The starting design is a 79-residue minibinder that lays two helices against its target, a putative PIN family toxin from a bacterial toxin-antitoxin system. All structures and binding effects described here come from computation, not experiment.

Target sequence: MKVVVDTNVLVAGLLSATGPPGWIVEAALCGYIEPVFDMAIRQEYEEVLRRSELGLTPSRVDDLLAAVDTFGMQVVGAAPWSAGLPDPDDAPFLAVAAATGSVVVTGNLRHYPPRGRRDVVVLTPRQFVDLVGEPNPPPA

Starting binder: RWARLAKRANVFFNYLLRRIDEMTKEGIVFHLKIFLKAQNMTAKEFREIGEEKGFEEAMKGLSVSWEEFLELLEEAAAQ

Here is the predicted structure of the unmutated complex.
């Protein structure tokens, strides 16, 4: 399943292995899903996940970014997103999703109001996990 | 084709090893099944990559031996 992952989902999933963001990080690490990204998104992942105040384990960040790079799809030349957003830094996620027909998963739907996301499907982590039908026992 | 598959199998395997001592055998089979399907990779390809990349040596001291892992790999491929 192709999916554009908002950075906040990766942060939440690395901070807690239980719950839907944790399942999304696991799916990315195992190659179940295909994270879709461009250079701007990848740079944001690197910058945010490495912030010392988050206290994320560096080797886990390394593993996740390696999985994103290895299993994911890097997009070049997606058309800029023109609709206004509460946070303009979220525009790359929508642009890449629109260019690839992918959904966006985010922990903060308020950043993607209907006028701003137009016809791009934006899901919470719970909604995304329910969509892909994750039947698996959580710990393994 | 081989270089791409080898990189993907190696990334997956190294992640799996970090958790293998806390996994059930059924959980290992499930993860292998989904990975092989998602990557369009055969059990034979995974095993041969593992031989090339030294997966047996990497598993020394873990709760699952390489031989047991190969049995789980074949089980995953049959599903």
């Amino acid at each position: 399943m192709k999916v554009v992952v908002d950075t906040n989902v990766l942060v939440a999933g690395l901070l807690s292995a239980t719950g839907p963001p944790g399942w999304i990080v696991e799916a990315a690490l195992c190659g179940y899903i295909e994270p879709v990204f461009d250079m701007a998104i990848r740079q944001e992942y690197e910058e945010v996940l490495r912030r010392s105040e988050l206290g994320l384990t560096p080797s886990r960040v390394d593993d996740l970014l390696a999985a994103v790079d290895t299993f994911g799809m890097q997009v070049v030349g997606a058309a800029p997103w023109s609709a206004g957003l509460p946070d303009p830094d979220d525009a790359p996620f929508l642009a890449v999703a629109a260019a690839t027909g992918s959904v966006v998963v985010t922990g903060n739907l308020r950043h993607y109001p209907p006028r701003g996301r137009r016809d791009v499907v934006v899901l919470t982590p719970r909604q995304f996990v329910d969509l892909v039908g994750e039947p698996n026992p959580p710990p393994a | 084709r081989w270089a791409r598959l080898a990189k993907r199998a190696n990334v997956f395997f190294n992640y799996l090893l970090r958790r293998i001592d806390e996994m059930t055998k059924e959980g290992i089979v499930f993860h292998l099944k989904i990975f092989l399907k998602a990557q369009n990779m055969t059990a034979k390809e995974f095993r041969e990559i593992g031989e090339e990349k030294g997966f047996e040596e990497a598993m020394k001291g873990l709760s699952v031996s390489w031989e047991e892992f190969l049995e789980l790999l074949e089980e995953a491929a049959a599903q």

From the binder's first helix, Arg8 and Val11 rest on target Thr70 and Phe71, and Phe12 on target Cys30. Binder Tyr15 and Arg19 engage target Glu26, while Arg18 pairs with target Asp63. The second helix adds Phe30, His31, Ile34, Phe35 and Gln39. Each variant is built on the best design so far, the working design, and compared with it.

F35L shortens a binder side chain that packs on target Phe71. Predicted binding is weaker, and the variant has no reliable docked position. Leucine is still hydrophobic, but probably cannot replace the broad contact between two aromatic rings.

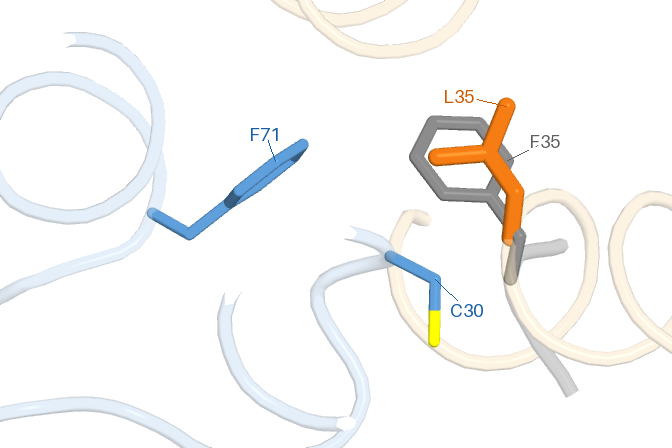
F35L near target Cys30 and Phe71, with the old side chain in gray, the new one in orange and target residues in blue. Throughout, dashed lines are the polar contacts of just the one model drawn; a bond that most other predictions lack is treated as absent in the text.

F30Q replaces the binder ring lying against target Asn136. Predicted binding is much stronger, and this becomes the working design. Gln30 packs on target Pro138, while binder Arg18 picks up target Ser59 and binder Arg19 reaches target Ala140. A flexible, polar side chain may let the target's C-terminal tail settle more comfortably than a bulky ring does.

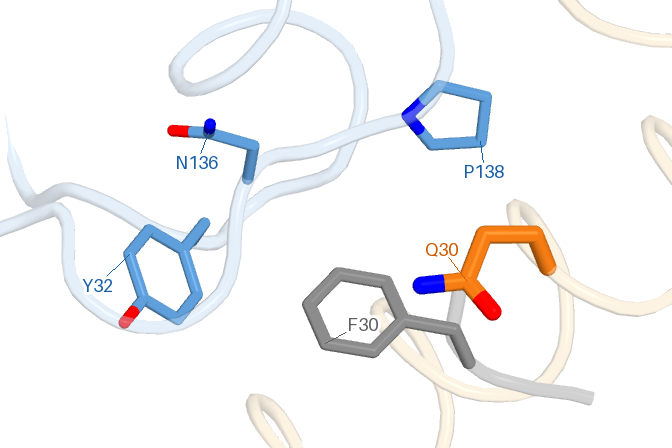
F30Q with target Tyr32, Asn136 and Pro138.

Y15F and R19G come together. Binder Tyr15 hydrogen-bonds to target Glu26 and packs on Leu29 and Asp63, while binder Arg19 forms a salt bridge with that same glutamate and touches Ala140. The pair is predicted to be very damaging, with no convincing pose. Losing two partners of Glu26 at once is a likely cause, though glycine may also loosen the helix.

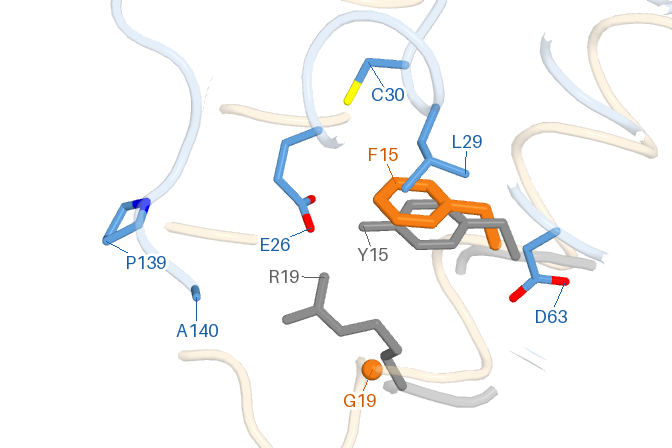
Y15F and R19G with target Glu26, Leu29, Cys30, Asp63, Pro139 and Ala140.

R18W and R19K alter the binder's salt bridges to target Asp63 and Glu26, respectively. Predicted binding is far weaker, and the placement becomes uncertain. Tryptophan has no charge to offer aspartate, and lysine makes fewer hydrogen bonds than arginine, so either could be responsible.

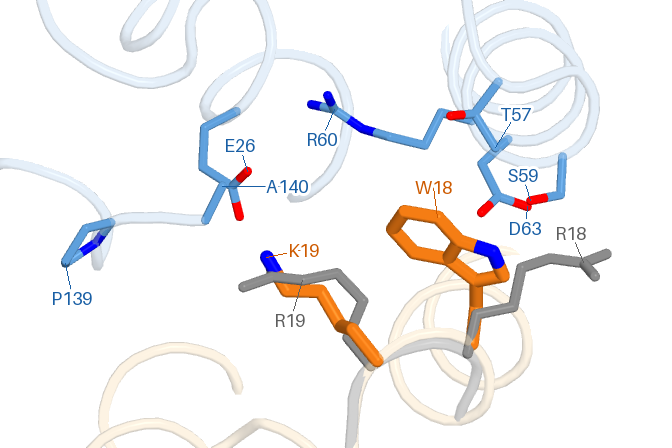
R18W and R19K laid onto the earlier pose, near target Glu26, Ser59, Arg60 and Asp63.

Next are R8Q and R18Y. Binder Arg8 hydrogen-bonds to the backbone of target Thr70 and packs on Thr70 and Phe71, while Arg18 contacts target Ser59 and Asp63. This combination is predicted to be highly damaging and yields no dependable complex. The Asp63 salt bridge is no longer possible, and glutamine may be too short to do Arg8's job.

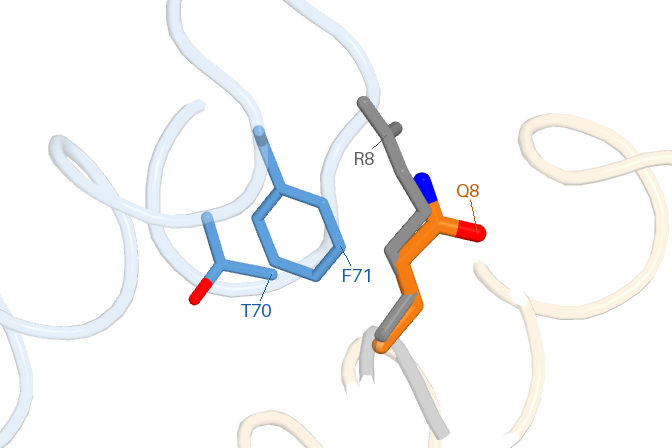
R8Q beside target Thr70 and Phe71.

K7V changes a binder residue that only grazes target Thr70, and Q39N shortens one that hydrogen-bonds to the backbone of target Gly31 and packs on Phe71. Predicted binding is weaker. Val7 remains marginal, Asn39 just brushes target Cys30 and Phe71, and binder His31 loses contact with target Pro138. Asparagine keeps the amide but seems to lack the reach, making it the likelier culprit.

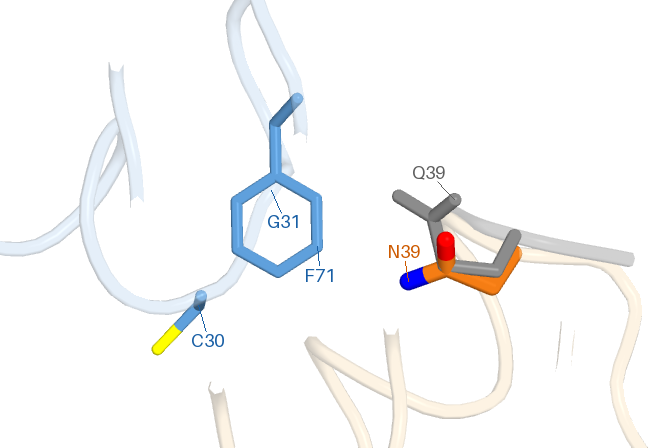
Q39N with target Cys30, Gly31 and Phe71.

R19Q and Q39K change the binder's salt bridge to target Glu26 and its hydrogen bond to target Gly31. Together they are predicted to be very damaging, leaving no trustworthy pose. Glutamine cannot supply the charge at 19, and lysine may be a poor substitute for the amide at 39.

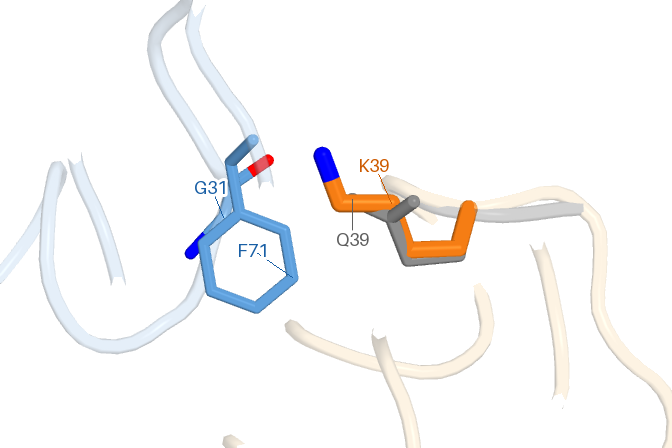
Q39K laid onto the earlier pose, beside target Gly31 and Phe71.

H31R is paired with K53L. Binder His31 hydrogen-bonds to target Glu26 and packs on Cys30 and Pro138, whereas Lys53, in the third helix, has no lasting target contact. The pair is predicted to be advantageous, and both mutations join the working design.

Arg31 keeps the packing, forms a salt bridge with Glu26 and hydrogen-bonds to the backbone of target Pro139. Binder Thr24 now hydrogen-bonds to target Ala140, which binder Arg19 lets go. Arginine plausibly ties the target's helix and tail together. Leu53 stays off the interface, although its contribution is not tested separately.

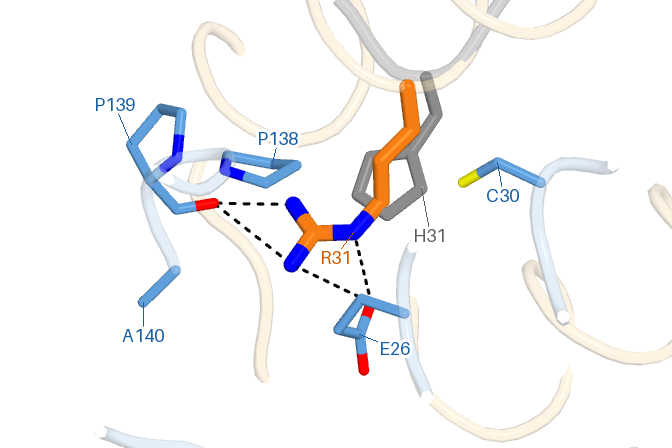
H31R with target Glu26, Cys30, Pro138, Pro139 and Ala140.

R18V swaps out the binder's partner for target Ser59 and Asp63, while M23L changes a loop residue that skims target Ala140. Predicted binding is much weaker. Val18 makes only glancing contact with target Ser59, Arg60 and Asp63, Leu23 remains peripheral, and binder Thr24 loses its backbone-to-backbone bond with Ala140. The missing salt bridge is the most obvious suspect.

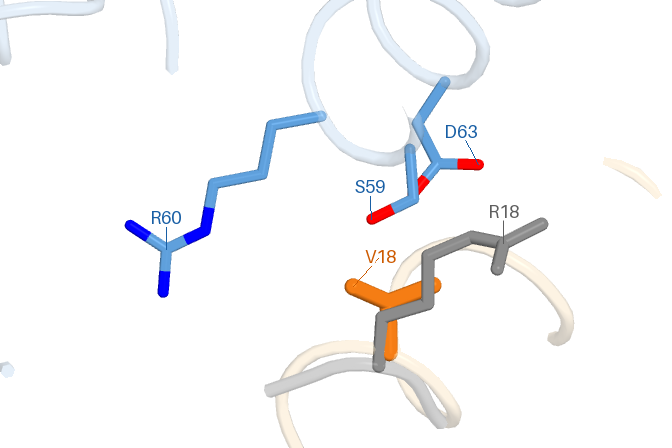
R18V near target Ser59, Arg60 and Asp63.

T24S and R31K are both conservative. Binder Thr24 packs on and hydrogen-bonds to target Ala140, and Arg31 spans target Glu26, Cys30, Pro138 and Pro139. The variant is predicted to be damaging. Ser24 has no persistent contact. Lys31 keeps the salt bridge and touches Pro139, but loses the backbone hydrogen bond and the packing on Cys30 and Pro138. Charge alone appears insufficient to hold the tail.

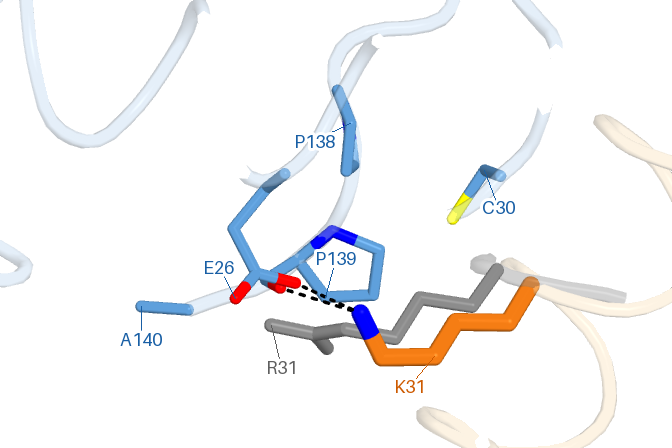
R31K with target Glu26, Cys30, Pro138, Pro139 and Ala140.

Y15K, on its own, replaces the binder tyrosine that bonds to target Glu26 and rests on Leu29 and Asp63. Predicted binding is far weaker, without a credible pose. Even between two acidic residues, a positive charge apparently cannot stand in for a ring that fills the space and positions a hydroxyl.

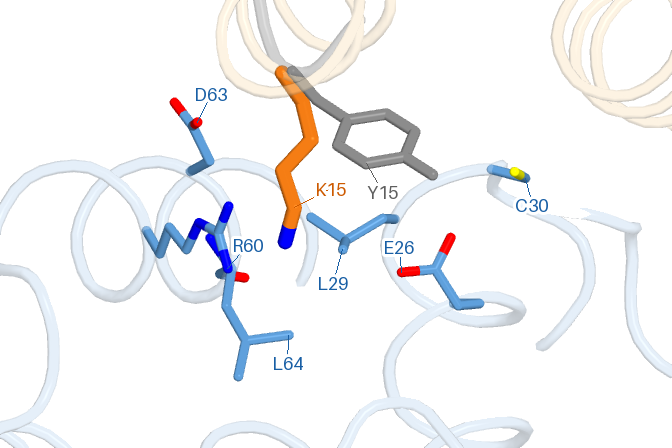
Y15K laid onto the earlier pose, near target Glu26, Leu29, Cys30 and Asp63.

A38K lengthens a binder residue in faint contact with target Gly31 and Tyr32. The mutation is predicted to be damaging. Lys38 packs on Tyr32 and binder Tyr15 gains target Cys30, but binder Thr24 loses its hydrogen bonds to target Ala140 and binder Gln30 loses target Pro139. The extra bulk may shift the binder enough to release the tail.

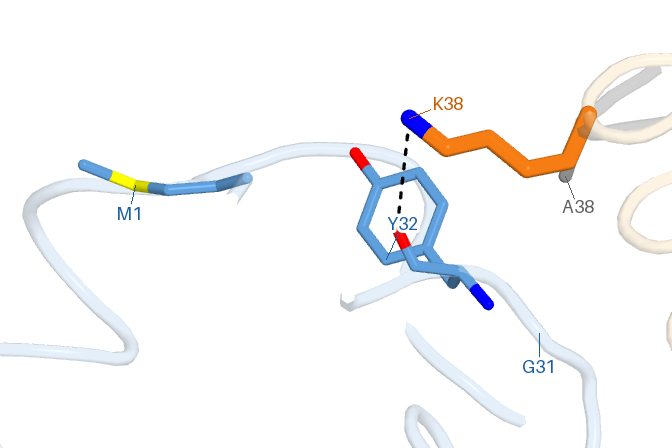
A38K with target Met1, Gly31 and Tyr32.

K37R and L62K change binder residues in the second helix and a later loop, neither in steady contact with the target. Predicted binding is stronger, and both are carried forward in the working design. The new residues also stay clear of the target, so contacts do not explain the gain. An effect on the binder's own fold or surface charge is possible.

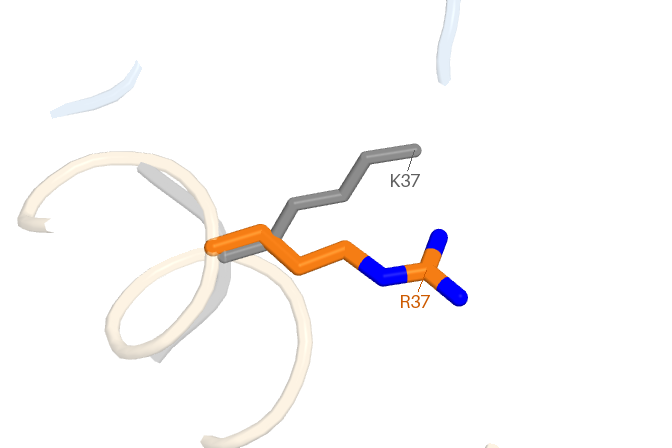
K37R, with no target residue close enough to be drawn.

G27A and I34F both add bulk. Binder Gly27 lies lightly against target Pro138, Pro139 and Ala140, and Ile34 nestles among target Cys30, Tyr32, Pro135 and Pro138. Predicted binding is much weaker. Ala27 only brushes Pro139, and Phe34 keeps Tyr32 and Pro138 but trades Cys30 and Pro135 for target Glu134. Binder Tyr15 loses target Asp63, and the bonds from binder Thr24 to Ala140 disappear. Either mutation could be crowding the tail.

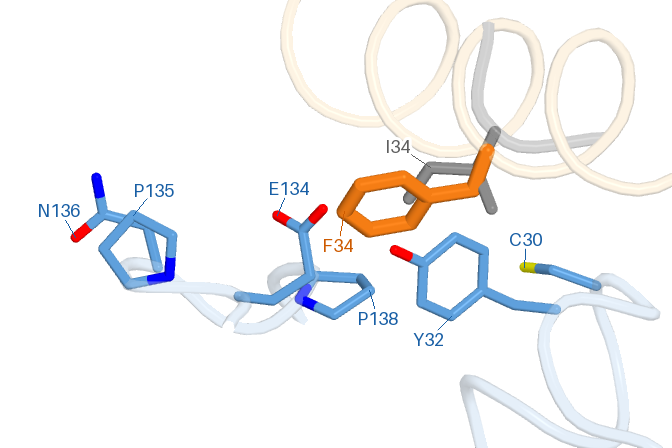
I34F with target Cys30, Tyr32, Glu134, Pro135, Asn136 and Pro138.

K7R alters the binder's marginal contact with target Thr70, and R31D reverses the charge of the residue linking target Glu26 to the tail. The combination is predicted to be severely damaging. Arg7 still hardly reaches Thr70, while Asp31 puts a negative charge beside Glu26, and binder Thr24 again loses its bonds to target Ala140. Repulsion in place of a salt bridge probably dominates.

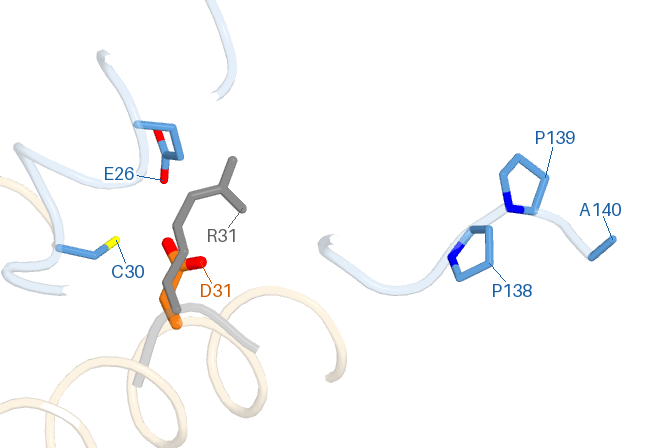
R31D with target Glu26, Cys30, Pro138, Pro139 and Ala140.

R18A trims the binder side chain that meets target Ser59 and Asp63, and M23P puts proline in the loop beside target Ala140. Predicted binding is far weaker. Ala18 scarcely reaches Asp63, and Pro23 has no stable contact. Binder Val11 gains target Ala67 and binder Tyr15 trades Asp63 for target Cys30, while binder Thr24's hydrogen bonds to Ala140 are lost. Both the missing charge and a stiffened loop could contribute.

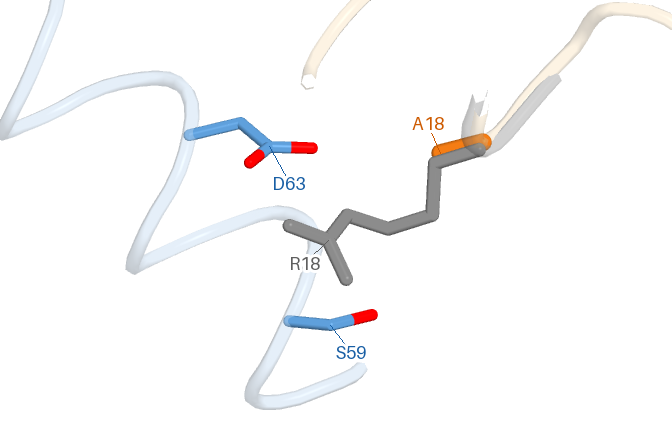
R18A beside target Ser59 and Asp63.

The best design overall carries F30Q, H31R, K37R, K53L and L62K. Its modelled interface is confident, and its predicted binding is much stronger than the starting design's.

Final binder: RWARLAKRANVFFNYLLRRIDEMTKEGIVQRLKIFLRAQNMTAKEFREIGEELGFEEAMKGKSVSWEEFLELLEEAAAQ

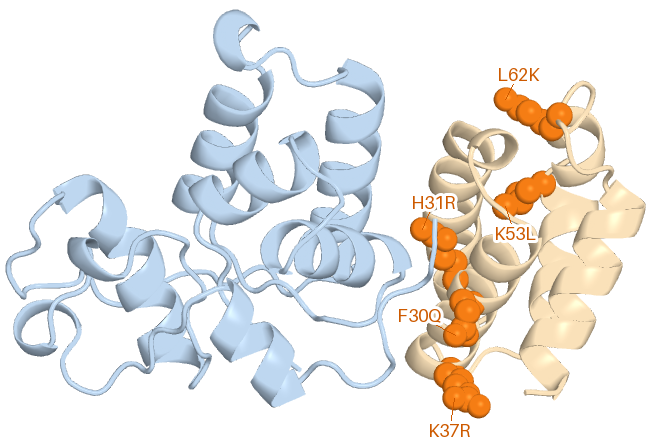
The final complex, with the target in pale blue, the binder in pale orange and side chains that differ from the start as orange spheres.

For this target, the predictions favor a binder that satisfies two acidic residues: Tyr15, Arg19 and Arg31 around target Glu26, and Arg18 against target Asp63. Around target Thr70, Phe71 and Gly31, they favor aromatic Phe35 and the long reach of Arg8 and Gln39, with Val11 and Phe12 supplying nearby packing. The target's proline-rich tail appears to want flexible, polar Gln30, compact hydrophobic Ile34, and backbone hydrogen bonds from Thr24 and Arg31.

The changes to avoid are negative charge near target Glu26, loss of the arginine at binder position 18, shorter side chains at 35 and 39, and added bulk at 27, 34 or 38. The evidence is most direct for binder positions 15, 30, 35 and 38, which are mutated singly; the other preferences are inferred from paired mutations or modelled contacts.